User: How does a minibinder hold on to a site where an exposed strand edge and hydrophobic side chains lie among charged residues? My target is the small ubiquitin-related modifier (SUMO) of flowering plants.

Target: MASTSRNKGKKLVTKGTPKRLETIVEEPHINLKVKGQHGNEQTFTIKRTTNLKRLMDAYCNRQSENVNAIVFLYDGRRLRGEETPESLKMEDGDEIDAMLHQTGGNLINYA

Starting binder: MKFIDMILTKSEAGVYYIDVYFEDDKGREHFATLYAPNEKEFKEIVKFLRRVAREEARERRRRAAQ

The predicted pose of the binder on its target:
């Protein structure tokens, strides 16, 4: 267990175990909910420093879609791949909307 | 092979996914997707992968220090 929700509350560390710096090295994780257009939801657990591109790629891979085919929105704003939960100050349990970039009726794609 | 990151996903259908990101000798990033049919197996896989990643990182630091 990465202990990302671990606070200073873990009061007992076994003596003789190398302690200290390991806590500094592990980064906290955050749970994000990605909701698709049909109400389907997937919960992603990532580090707060993870590029959101990785989340977007994972989601699109499961939808068998190109990453360019889906727009991800957070608070009504389009997410960019280089952003992180930390840079956007996201909180645990926050939601991201995933929407098809082209909604339906583009006849060019059928040509 | 260098471990970079791991993305964990829980779907509403009860399927669990793990995307493991790693870097090859030429600095190119790759990933592999694993899945587990239930939470118990998912947690065990995640625990195992985290241990492997820590051991790999420690090995790299040891080599860099000689």

Expert: It has to pair with the backbone while accommodating both kinds of side chain. Here the binder's first strand hydrogen-bonds to target Thr43 and Thr45, and its sheet meets the target helix carrying Arg54 and Arg62. All the structures and binding effects I describe are computed, not measured.

User: Would changing the binder's aspartate 5 to serine and leucine 8 to methionine tighten or loosen its grip?

Expert: Loosen it, the predictions say. On the first strand, Asp5 forms salt bridges with target Lys47 and Arg54, while Leu8 rests on target Thr45. The mutant has no reliable pose, so blaming the lost charge is only an inference.

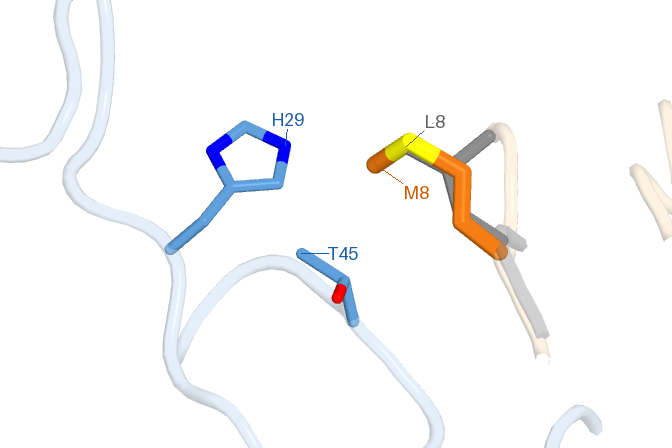
Leucine 8 to methionine is overlaid on the earlier pose, with the old side chain gray, the new one orange, and target His29 and Thr45 blue. Here and below, any dashes link polar atoms that lie close in one sampled model; the text goes by what most predictions agree on, which may be fewer bonds.

User: Do isoleucine 7 to tyrosine and tyrosine 17 to aspartate make the binder less effective?

Expert: Yes, predicted binding is far weaker. Ile7 nestles against target Phe44, Ile46 and Arg54, and second-strand Tyr17 against target Arg62. The mutant cannot be placed with confidence; crowding at 7 or lost packing at 17 could be responsible.

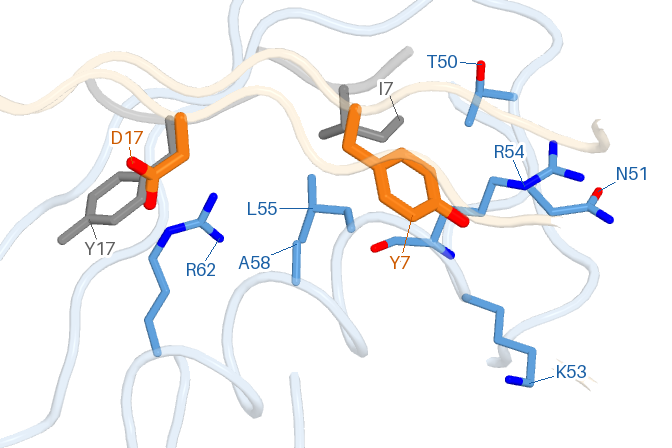
Isoleucine 7 to tyrosine and tyrosine 17 to aspartate are overlaid on the earlier pose near target Arg54, Leu55 and Arg62.

User: Before I order threonine 9 to isoleucine, does it hurt binding?

Expert: No, it is predicted to help, and becomes the running best. First-strand Thr9 touches target Gln42, Phe44 and Arg62; isoleucine keeps only Phe44, which binder Ile7 leaves as the pose shifts. A wholly nonpolar side chain probably suits that aromatic ring better.

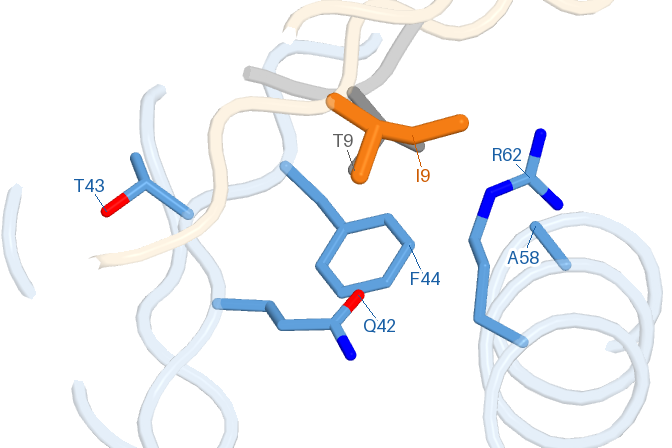
Threonine 9 to isoleucine appears with target Gln42, Phe44 and Arg62.

User: Do serine 11 to methionine and aspartate 19 to threonine improve binding, or are they a liability?

Expert: They improve modelled binding, and both carry forward. Ser11 only grazes the target, whereas methionine lies against its Gln42 and Arg62. Second-strand position 19 trades a salt bridge to target Arg62 for packing against Ala58, and binder Ile7 regains target Phe44. Added nonpolar contact may explain the gain, though neither change is isolated.

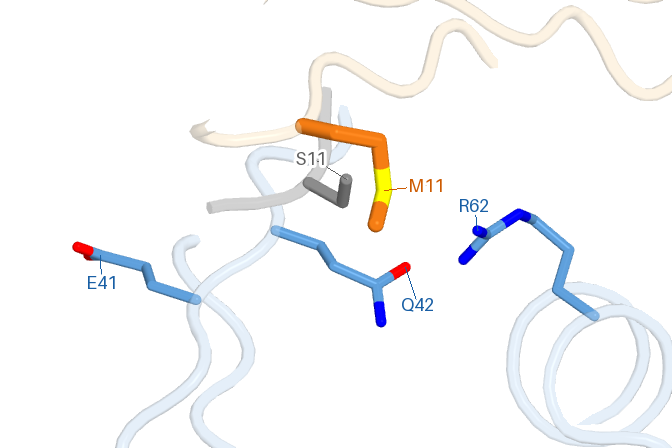
Serine 11 to methionine appears with target Glu41, Gln42 and Arg62.

User: Briefly: isoleucine 7 to tyrosine plus arginine 61 to leucine, and binding?

Expert: Greatly impaired, in the prediction, with no dependable pose. Ile7 now fits against target Phe44, Ile46, Arg54 and Leu55, while Arg61, on the binder's helix, just brushes target Thr23. Tyrosine may be too bulky, but either change could matter.

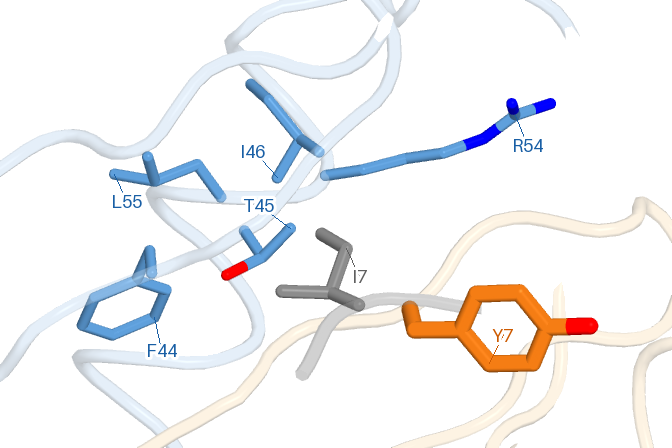
Isoleucine 7 to tyrosine is overlaid on the earlier pose near target Phe44, Ile46 and Leu55.

User: Would isoleucine 9 to arginine, tyrosine 21 to alanine and threonine 33 to leucine tighten or loosen the grip?

Expert: Loosen it sharply, as modelled, leaving the pose uncertain. Arginine would bring charge beside target Phe44, and alanine removes a ring that leans on target Arg54; either might be costly. Third-strand Thr33 scarcely reaches target Asn61.

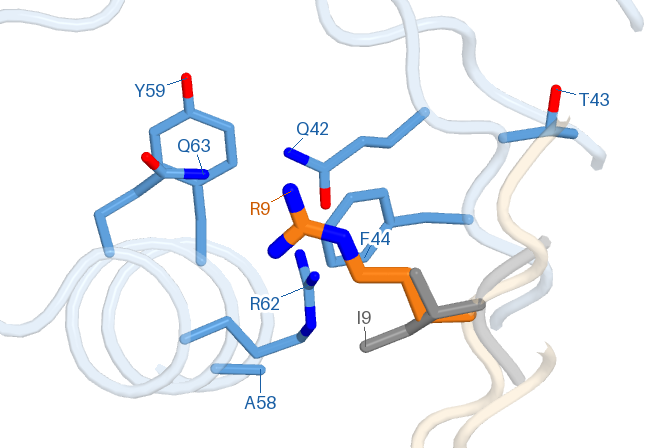
Isoleucine 9 to arginine is overlaid on the earlier pose near target Phe44 and Arg62.

User: Does glutamate 29 to aspartate render the binder less effective?

Expert: Yes, much less, by prediction. Third-strand Glu29 forms a salt bridge with target Arg54, but aspartate finds no lasting partner, and some packing elsewhere goes too. It has the same charge on a chain one carbon shorter, so reach seems to matter.

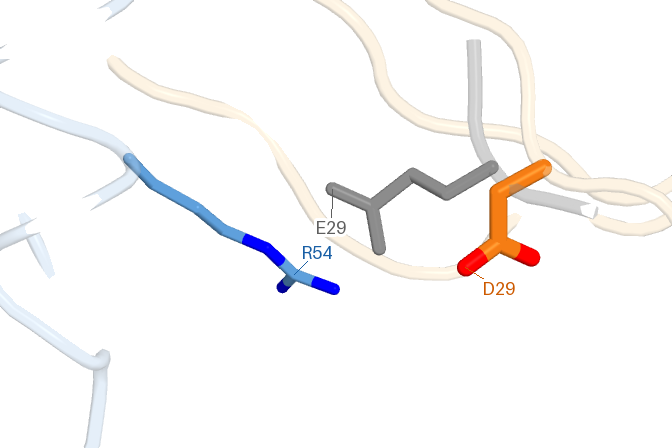
Glutamate 29 to aspartate appears with target Arg54.

User: Before isoleucine 7 to threonine goes on the order sheet, does it hurt?

Expert: Yes, computed binding suffers badly, and no clear pose emerges. Threonine is branched like isoleucine but smaller and polar, probably a poor match for target Phe44, Ile46 and Leu55.

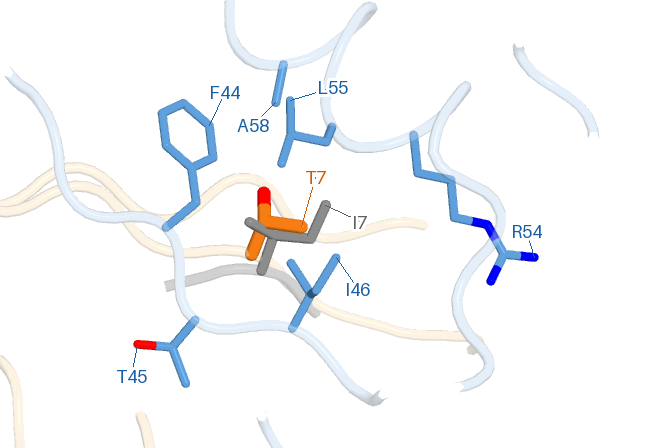
Isoleucine 7 to threonine is overlaid on the earlier pose near target Phe44, Ile46 and Leu55.

User: Does aspartate 5 to glutamine improve binding, or is it a liability?

Expert: It's a large predicted liability, with no trustworthy pose. Asp5 bridges target Lys47 and Arg54 and hydrogen-bonds to target Thr50. Neutral glutamine cannot form salt bridges, and its extra length may fit poorly.

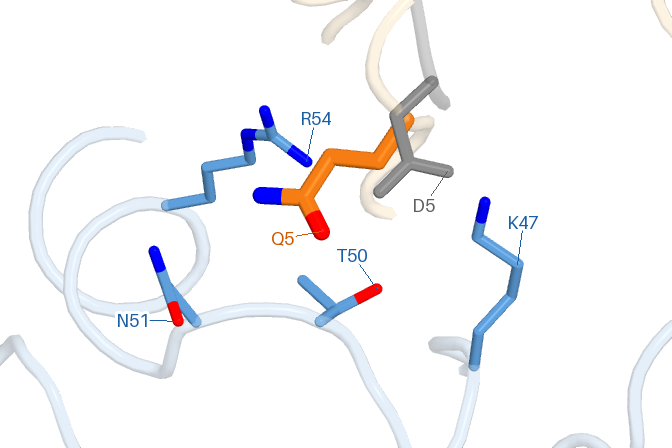
Aspartate 5 to glutamine is overlaid on the earlier pose near target Lys47, Thr50 and Arg54.

User: Briefly: arginine 61 to tyrosine and binding?

Expert: It is predicted to impair it severely. Binder Arg61 only skims target Thr23, and tyrosine makes no persistent contact, so the contacts don't explain this.

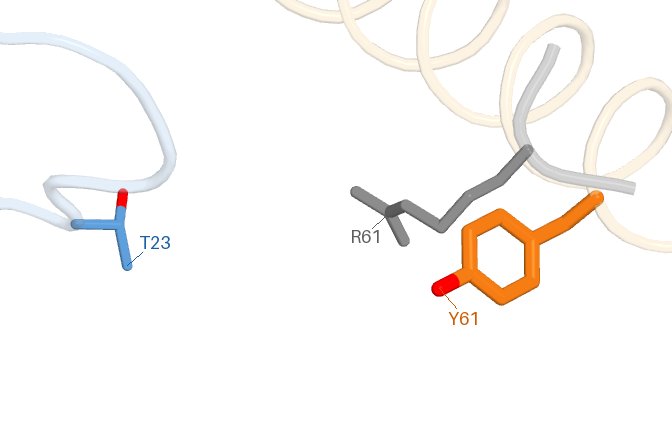
Arginine 61 to tyrosine appears with target Thr23.

User: Would tyrosine 21 to aspartate tighten or loosen the grip?

Expert: Loosen it greatly, in the model, with the placement unresolved. Second-strand Tyr21 lies against target Arg54 and hydrogen-bonds to its backbone. Aspartate offers a complementary charge, but that apparently cannot replace the ring's broad surface.

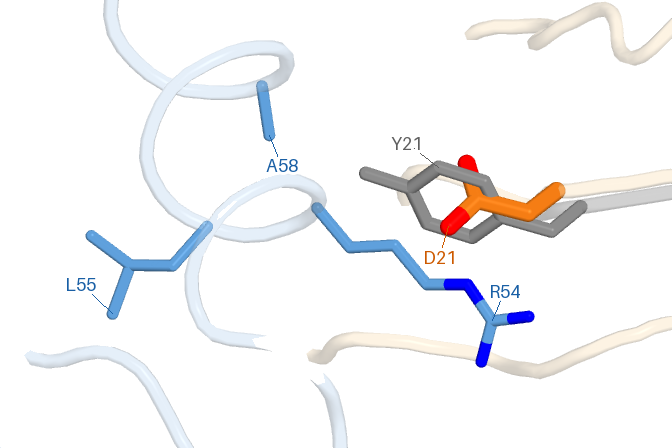
Tyrosine 21 to aspartate is overlaid on the earlier pose near target Arg54, Leu55 and Ala58.

User: Do isoleucine 4 to alanine, isoleucine 7 to tyrosine and isoleucine 9 to histidine make the binder less effective?

Expert: Yes, expected binding falls steeply, and no pose is convincing. Ile4 hardly meets the target, but Ile7 and Ile9 both cover its Phe44. Disturbing that hydrophobic cluster is a plausible cause.

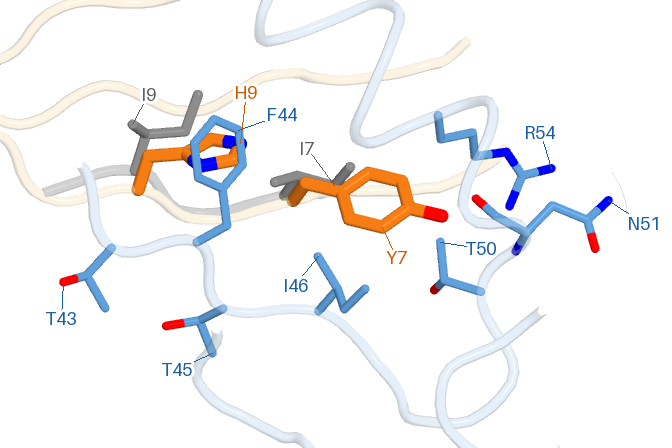
Isoleucine 7 to tyrosine and isoleucine 9 to histidine are overlaid on the earlier pose near target Phe44 and Ile46.

User: Before I order glutamate 12 to glutamine, tyrosine 21 to phenylalanine and histidine 30 to arginine, do they hurt?

Expert: No, they help predicted binding, giving a new running best. Loop residue 12 still touches target Glu41, losing a hydrogen bond to its backbone but also a like-charge repulsion. Phe21 stays against target Arg54, suggesting the hydroxyl is dispensable. Neither residue at 30 engages the target steadily. Charge relief may contribute, but the changes can't be separated.

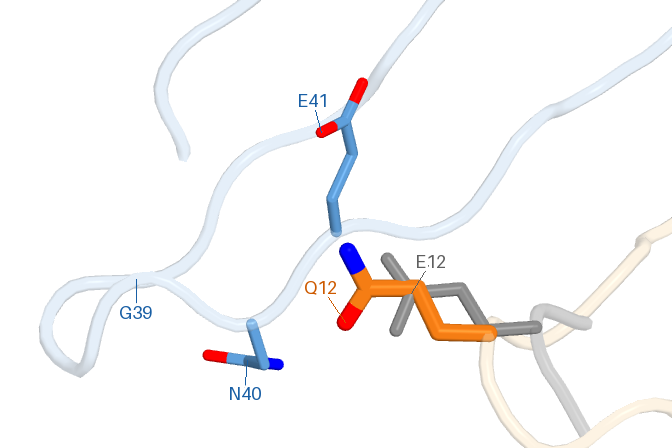
Glutamate 12 to glutamine appears with target Asn40 and Glu41.

User: Is aspartate 5 to asparagine an improvement or a liability?

Expert: A liability, as computed. Asparagine keeps the hydrogen bond to target Thr50 but loses the salt bridges to target Lys47 and Arg54. A new bridge from the binder's own Arg54 to target Glu26 doesn't compensate. With shape nearly unchanged, charge looks important.

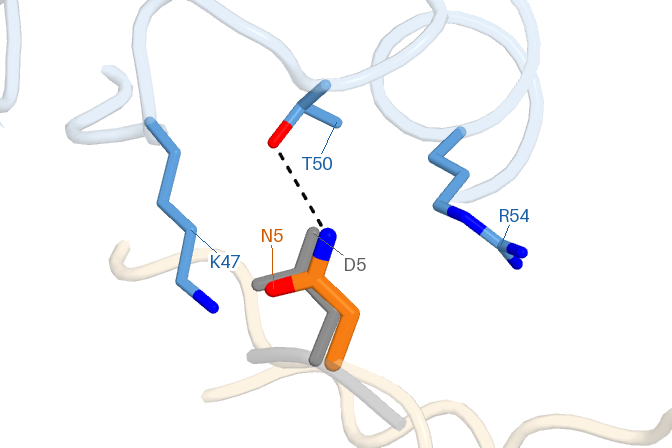
Aspartate 5 to asparagine appears with target Lys47, Thr50 and Arg54.

User: Briefly: leucine 8 to serine plus glutamate 29 to valine?

Expert: They heavily impair modelled binding. Ser8 keeps the backbone hydrogen bond to target Thr45 but loses leucine's packing there. Target Arg54 loses its salt bridges to both binder positions 29 and 5. Either loss could contribute.

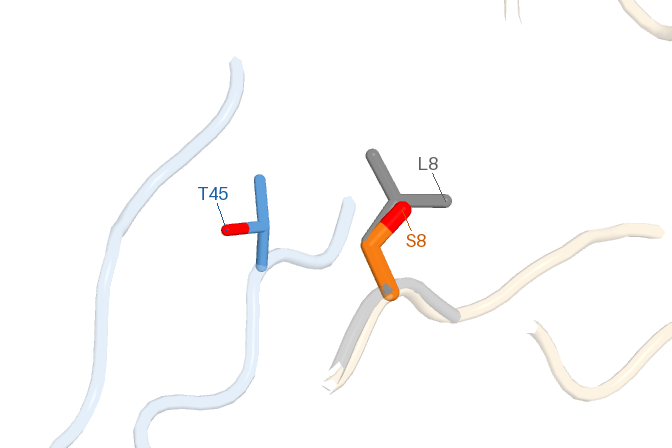
Leucine 8 to serine appears with target Thr45.

User: Would phenylalanine 3 to tyrosine and glutamate 39 to lysine tighten or loosen the grip?

Expert: Tighten it, by prediction, so this mutant becomes the running best. Neither first-strand position 3 nor helix position 39 has a stable target contact before or after. The pose shifts, but the contacts leave the gain unexplained.

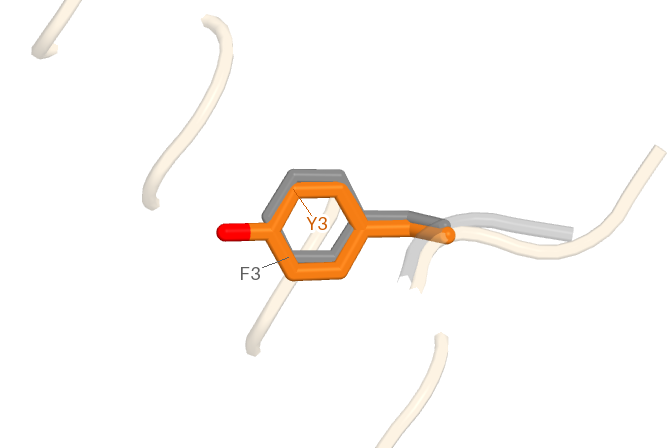
Phenylalanine 3 to tyrosine appears with no target residue near enough to draw.

User: Does changing the binder's glutamate 41 to isoleucine make it less effective?

Expert: No, it is predicted to be about equally effective, and the running best stands. Neither side chain at this helix position stays in touch with the target.

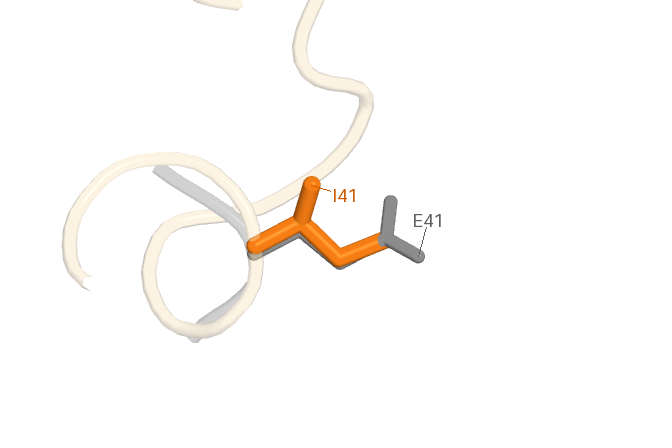
Glutamate 41 to isoleucine appears with no target residue near enough to draw.

User: Which design is best overall?

Expert: This one: MKYIDMILIKMQAGVYYITVFFEDDKGRERFATLYAPNKKEFKEIVKFLRRVAREEARERRRRAAQ

It carries Tyr3, Ile9, Met11, Gln12, Thr19, Phe21, Arg30 and Lys39. Its predicted binding is far better than the starting design's, and its interface is confidently modelled.

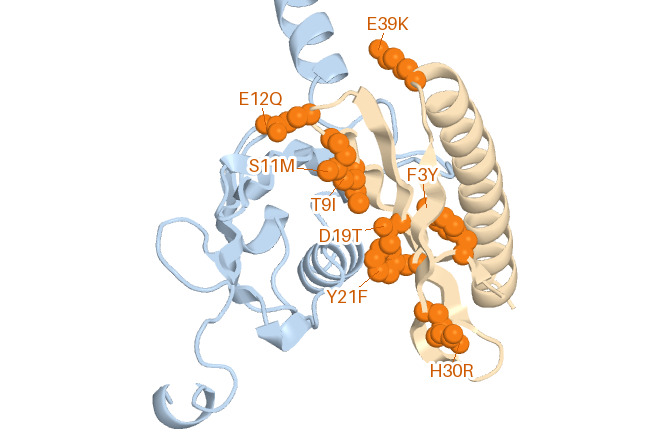
The final complex shows the target pale blue, the binder pale orange, and side chains that differ from the start as orange spheres.

User: So what does this target want from a binder?

Expert: The predictions favor a strand pairing through binder positions 8 and 10 with target Thr45 and Thr43, with branched, nonpolar Ile7 and Ile9 covering the patch around target Phe44. Near target Arg54, they favor aspartate at 5, which also reaches target Lys47, the longer glutamate at 29, and an aromatic ring at 21. Binder Met11, Thr19 and neutral Gln12 appear to suit the rim, though each arrives with other changes.

They argue against neutralizing position 5, shortening 29, removing the ring at 21 or putting a polar side chain at 7. Tyrosine at 61 also fares badly, for unclear reasons. Tyrosine at 7 and arginine or histidine at 9 look risky, though that evidence comes only from combined changes.